# A minibinder against a DUF5655 domain-containing protein

A tyrosine exposed on a strand, with arginines around it, marks the binding site on this target, a DUF5655 domain-containing protein from Archaea. The binder is a 78-residue miniprotein. All structures and binding outcomes here are computed, and none comes from an experiment.

Target sequence: MKNPGHLFLWARLAEIVRDGSAGLPVTVDEPGDLRIETGAGRPFASVRIQLHHVGVYLLPLYYYPYILPSSLESKKSGAATLRFTNEEDAMIGELGTLIERCLSTIGNY

Starting binder: GIEEDAEDYSISDGVLRVRMLGREVPFSLKQLLDLKEPEFIRMVVADALHRELAPLGVRFTVDVDEDDSGRKRIRIRQ

Structure prediction before any mutation:
């Protein structure tokens, strides 16, 4: 684990992603590392502790950038990564909406 | 660079070619490195391999990590 100090932040983000993608296969679920695939076995979402942040990685956002809520724009890094550093970040709650939108894209990319 | 643990691979003219089960999947090294984050590189590589090889009923694992010097390593295992 690159940064154990982010474990609570990771757990909160992972809970939102796991709950929002209920019914999809979870291929890794360990402290600091959550990975979810579609039913067809394609990558869907990942939540992983990095050295200075927790990353939320969403393959649907890569193919469909417009699904990103404006409230989360400040967390976006590159094409399809959201970066969080603070477990009290008010924008964490918006992640659930993004996951619902990601689910609607399955089968289209 | 890039390391991989596949049956067969070649790198020429900036393209990594991963050959598995009689199929060949090309990756632009520049495009992969422009993704920057190891976890996102992992997802893109895994998705590309899945699209080509899933009809054959074979599963793969892809791991990407980064060493202290910033070098990225891709490992592909059946």
């Amino acid at each position: 684990m690159k940064n154990p100090g982010h474990l609570f932040l990771w757990a909160r983000l992972a809970e939102i992603v796991r709950d929002g993608s209920a019914g999809l296969p979870v291929t890794v679920d360990e402290p600091g590392d959550l990975r979810i695939e579609t039913g067809a076995g394609r990558p869907f979402a990942s939540v992983r502790i990095q050295l200075h942040h927790v990353g939320v990685y969403l393959l649907p956002l890569y193919y469909y950038p417009y699904i990103l809520p404006s409230s989360l724009e400040s967390k976006k890094s590159g094409a399809a990564t959201l970066r969080f550093t603070n477990e009290e970040d008010a924008m964490i709650g918006e992640l659930g909406t993004l996951i619902e939108r990601c689910l609607s894209t399955i089968g289209n990319y | 660079g890039i390391e991989e643990d596949a049956e067969d691979y070649s790198i020429s003219d900036g393209v990594l070619r991963v050959r598995m089960l009689g199929r060949e999947v090309p990756f632009s090294l520049k495009q992969l490195l422009d993704l920057k984050e190891p976890e996102f590189i992992r997802m893109v590589v895994a998705d590309a391999l899945h699209r080509e090889l899933a009809p054959l009923g074979v599963r793969f694992t892809v791991d990407v990590d980064e060493d202290d010097s910033g070098r990225k390593r891709i490992r592909i295992r059946q």

Each mutant is compared with the working design, the best up to that point, and is set aside unless stated otherwise. Mutated positions always belong to the binder.

## Helix 2 against the target's strands

The first mutation is E to F at position 39, where the helix 2 glutamate forms a salt bridge with target R48, hydrogen-bonds to S46 and rests on Y57. On the predictions, it is a loss for binding. The ring lies against those residues and target R35, but its packing probably cannot repay the lost polar bonds.

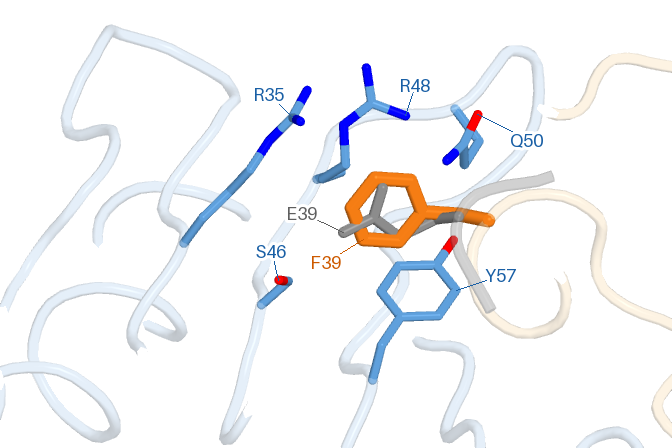
E to F at position 39, with the old side chain gray, the new one orange, and target R35, S46, R48 and Y57 blue. The close-ups each come from a single predicted structure, whose polar contacts are dashed; the text counts only contacts that most of the models share.

R to Q at position 42 removes a helix 2 charge close to target R35 and R48. With this mutation, we expect looser binding. The glutamine only grazes those arginines, and binder E39 trades its bonds to target S46 and R48 for others to K2 and Q50. That rearrangement may outweigh any relief from repulsion.

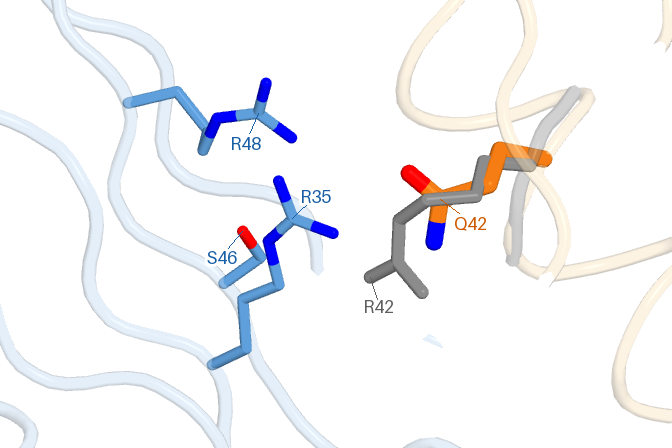
R to Q at position 42, beside target R35, S46 and R48.

A to F at position 46 enlarges a helix 2 residue that scarcely reaches target P43. The mutation appears beneficial to predicted binding and joins the working design. The phenylalanine now lies against P43, and the favorable pairing of aromatic rings with proline plausibly explains the gain.

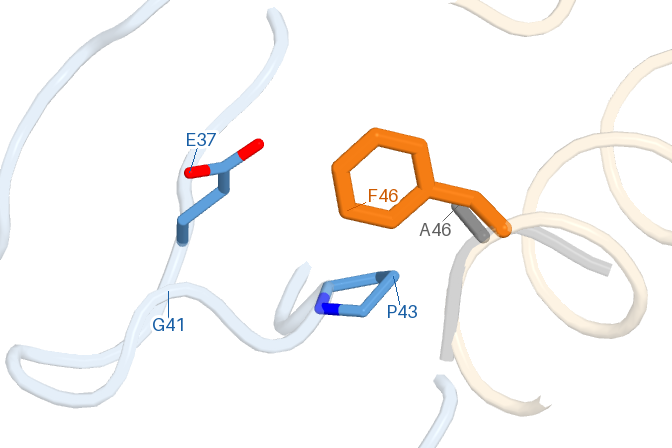
A to F at position 46, beside target E37, G41 and P43.

## Acidic side chains and their neighbors

E to Q at position 39 neutralizes the glutamate that engages target S46, R48 and Y57. Carrying it, the binder is predicted to be far weaker than the working design. Glutamine hydrogen-bonds to S46 and R48 and still touches Y57, so the missing charge is the likely cause.

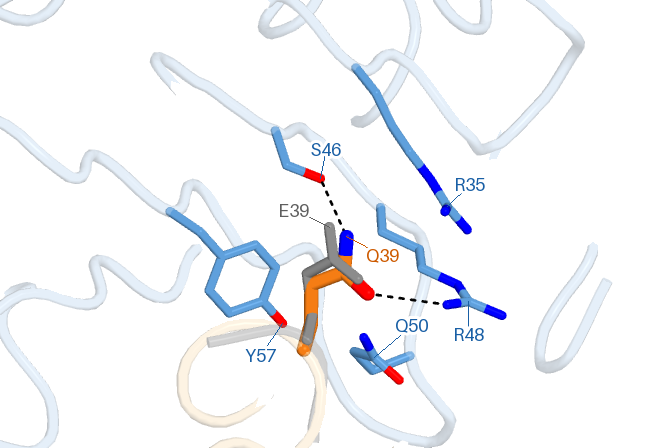
E to Q at position 39, beside target S46, R48 and Y57.

E to M at position 39 swaps the same partner of target S46 and R48 for a flexible, nonpolar chain. The models read this as a large loss for binding. Methionine contacts target R35, R48 and Y57, which apparently does little to replace the salt bridge and hydrogen bond.

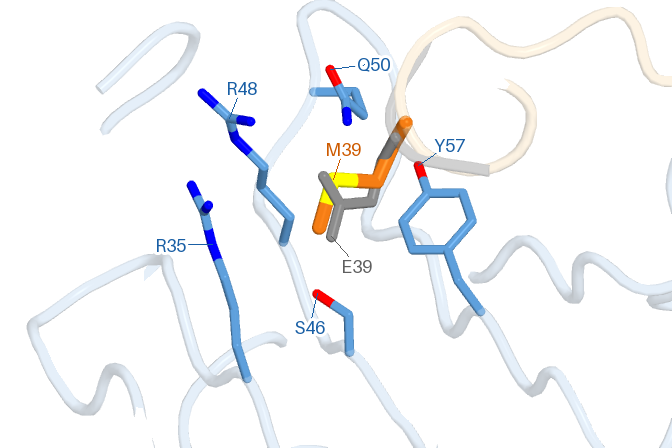
E to M at position 39, beside target R35, R48 and Y57.

E to R at position 37 reverses the charge of a loop residue that pairs with target R83 and leans on Y57 and T81. If we introduce it, the predicted result is much looser binding. The arginine keeps Y57 and hydrogen-bonds to target S77, but probably repels R83.

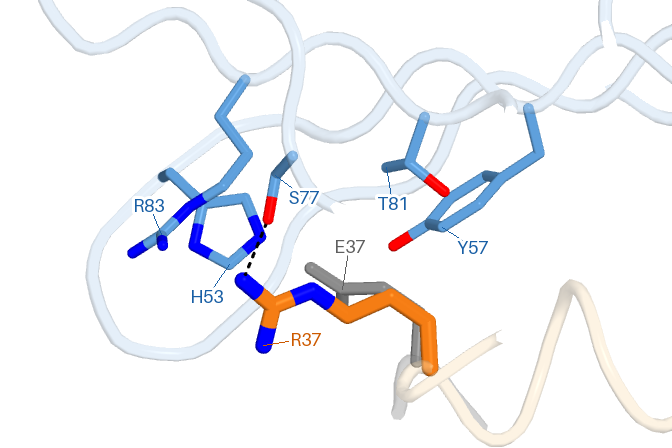
E to R at position 37, beside target Y57, S77, T81 and R83.

D to W at position 47 replaces a helix 2 aspartate that forms a salt bridge with target R42 and touches P43 and L59. It appears highly detrimental to computed binding. The prediction gives no reliable placement, so new contacts cannot be read, although lost charge and added bulk are both plausible causes.

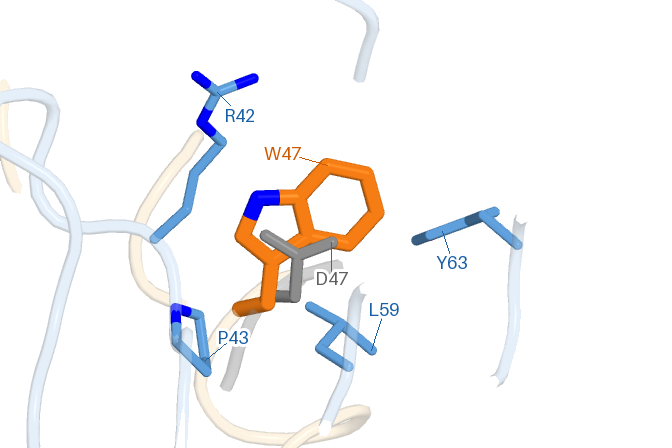
D to W at position 47, beside target R42, P43, L59 and Y63.

E to D at position 37 shortens the acid that meets target Y57, T81 and R83. This mutant is expected to bind more weakly than the working design. Aspartate retains those partners and adds a hydrogen bond to T81, so the contacts do not explain the decline.

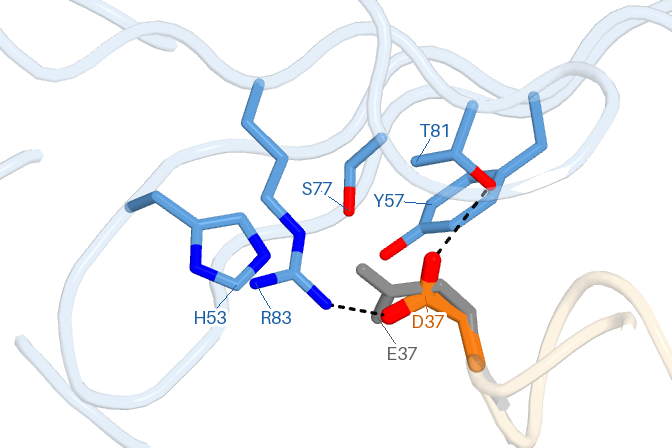
E to D at position 37, beside target Y57, T81 and R83.

M to A at position 43 trims a helix 2 side chain lying across target P43, A45 and Y57. By the prediction, this is a large loss for binding. The mutant's placement is uncertain, but a methyl group presumably cannot fill the space that methionine occupies at the center of the site.

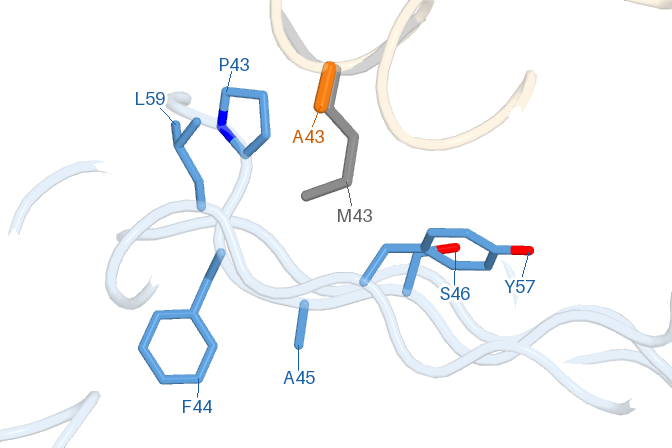
M to A at position 43, overlaid on the earlier design's pose, with target P43, A45, Y57 and L59.

D to E at position 47 lengthens the acid that contacts target R42, P43 and L59. Introducing it gives looser modelled binding. Glutamate preserves the salt bridge and packing and adds a hydrogen bond to target Y63. The contacts offer no explanation, though the longer chain may fit less comfortably.

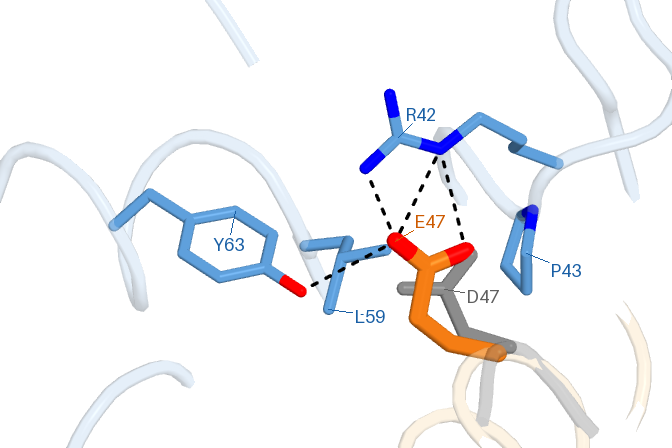
D to E at position 47, beside target R42, P43, L59 and Y63.

E to W at position 39 puts an indole where glutamate meets target S46, R48 and Y57. It appears inconsequential for predicted binding, and glutamate stays. Tryptophan covers those residues and target R35 while keeping a hydrogen bond to S46. Broad packing together with that bond may offset the lost charge, a combination that phenylalanine, glutamine and methionine lack.

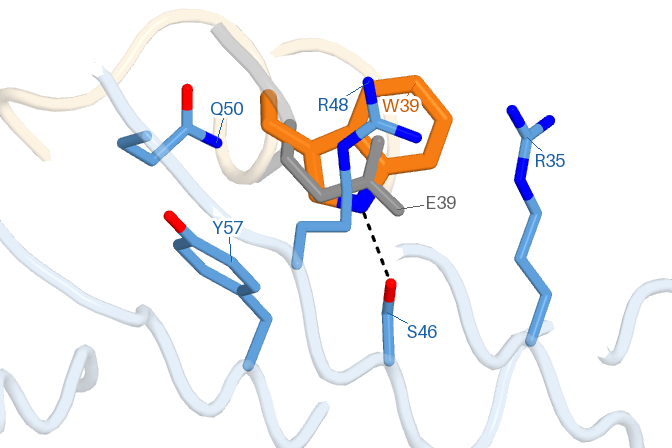
E to W at position 39, beside target R35, S46, R48 and Y57.

## The ends of helix 2

H to V at position 50 replaces a histidine that hydrogen-bonds to the backbone of target A40 and touches G41. Carrying it, the binder is predicted to bind about as well as the working design, which keeps histidine. Valine only brushes target G41 and R42, suggesting that the backbone bond contributes little.

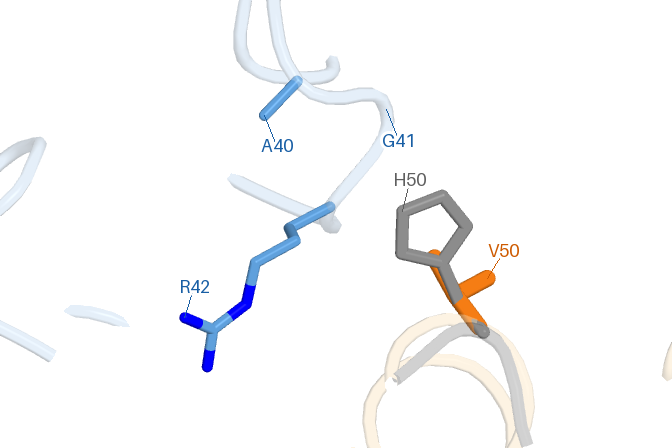
H to V at position 50, beside target A40, G41 and R42.

F to A at position 40 removes a ring that contacts target Y57, L59, Y62 and A80. The models count this as a gain for binding, and it is carried forward. Alanine makes little contact itself, but binder E39 gains a salt bridge with target R35, and binder M43 reaches target L58 while leaving A45. The smaller residue may let the helix seat better.

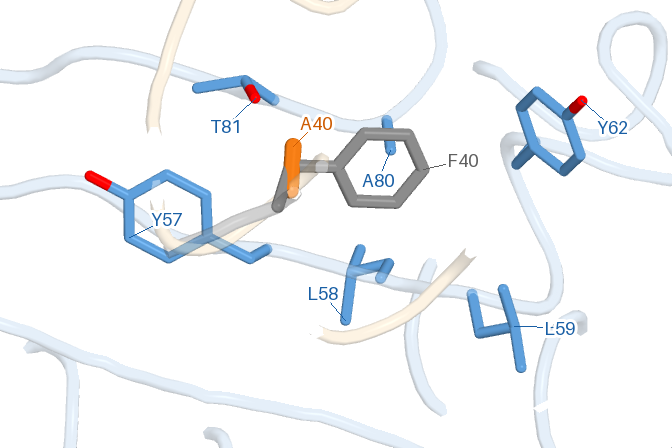
F to A at position 40, beside target Y57, L59, Y62 and A80.

## The scaffold and the rim of the interface

E to V at position 4 alters a strand 1 residue with no persistent target contact. With it, we expect tighter binding, and it enters the working design. Valine has no lasting target contact either, while binder M43 regains target A45 and binder R51 loses a hydrogen bond to target Y63. These shifts do not clearly explain the gain, though valine's preference for strands may steady the fold.

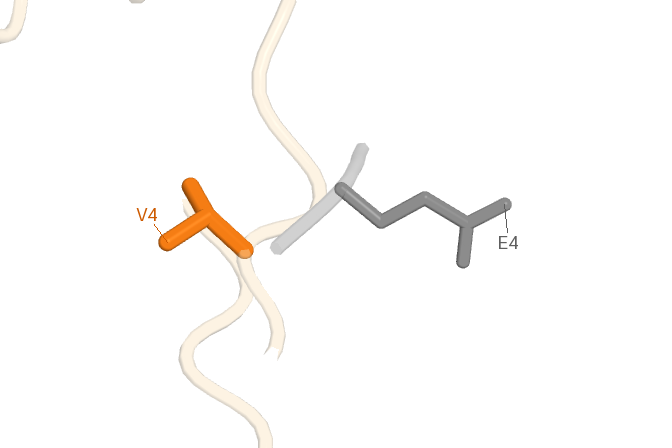
E to V at position 4, with no target residue near enough to draw.

L to P at position 35 changes a helix 1 residue resting on target Y62. The mutation appears detrimental to modelled binding. Proline keeps Y62 and adds target A79, but binder E39 loses its salt bridge with target R35, and binder R42 no longer lies against that arginine. Proline's constrained backbone may shift the neighboring loop and helix 2.

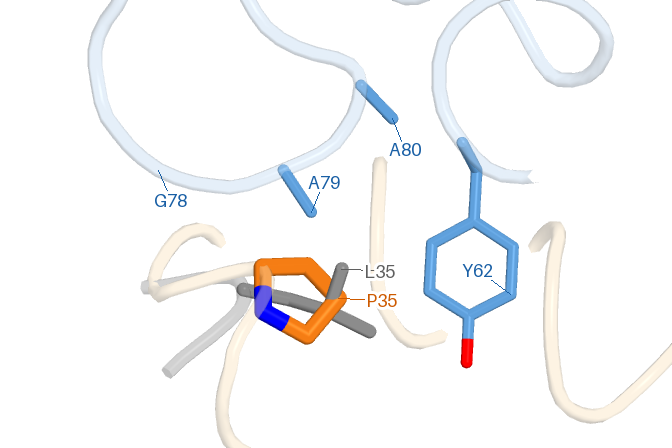
L to P at position 35, beside target Y62, G78, A79 and A80.

F to H at position 46 exchanges the ring on target P43 for a smaller, more polar one. In predicted binding, this mutant is about level with the working design, so phenylalanine remains. Histidine also lies against P43, suggesting that either flat ring serves, even though binder M43 loses touch with target F44 and A45.

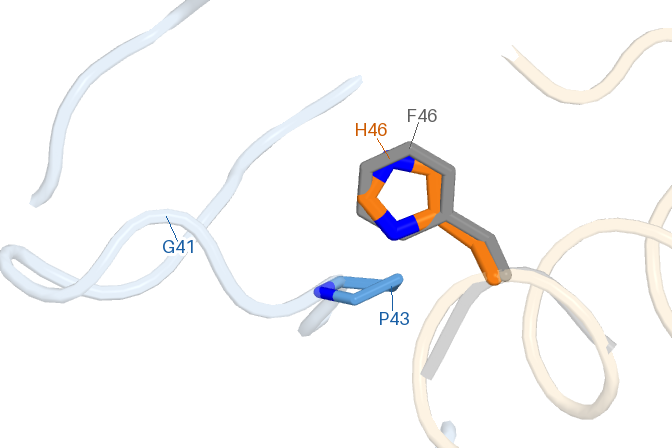
F to H at position 46, beside target G41 and P43.

K to G at position 36 removes a loop side chain that skims target S77 and G78. As computed, it is a non-event for binding, and lysine is retained. Glycine makes no consistent target contact, and the lysine probably had little to lose.

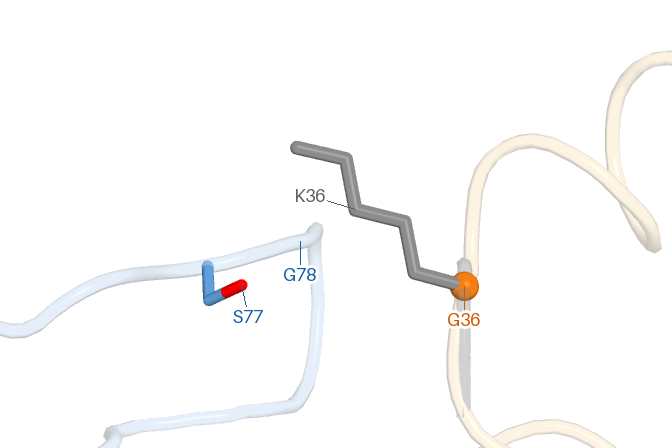
K to G at position 36, beside target S77 and G78.

## The whole interface

The best design combines A to F at position 46, F to A at position 40 and E to V at position 4. Its predicted binding is far better than that of the starting binder, and its interface is modelled with confidence.

Final binder: GIEVDAEDYSISDGVLRVRMLGREVPFSLKQLLDLKEPEAIRMVVFDALHRELAPLGVRFTVDVDEDDSGRKRIRIRQ

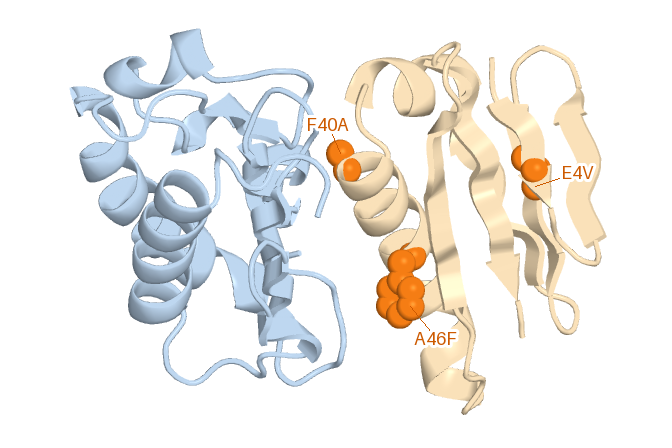
The final complex, with the target pale blue, the binder pale orange and side chains that differ from the start as orange spheres.

The predictions favor a binder that meets the target's arginines with acids around a nonpolar center. Binder E37 pairs with target R83, binder E39 with target R35 and R48, and binder D47 with target R42. Length matters as well as charge, with glutamate preferred at 37 and aspartate at 47. At 39, tryptophan is the only tested substitute that keeps pace with glutamate.

At the center, the predictions favor methionine at 43, spread across the target from P43 to Y57 and L59. They also favor a flat ring at 46 against target P43, a small residue at 40 and, away from the interface, valine at 4. Positions 36 and 50 tolerate the substitutions tried. The changes to avoid are a positive charge at 37, phenylalanine, glutamine or methionine at 39, truncation at 43, a bulky aromatic at 47, proline at 35, and glutamine in place of the binder's arginine at 42.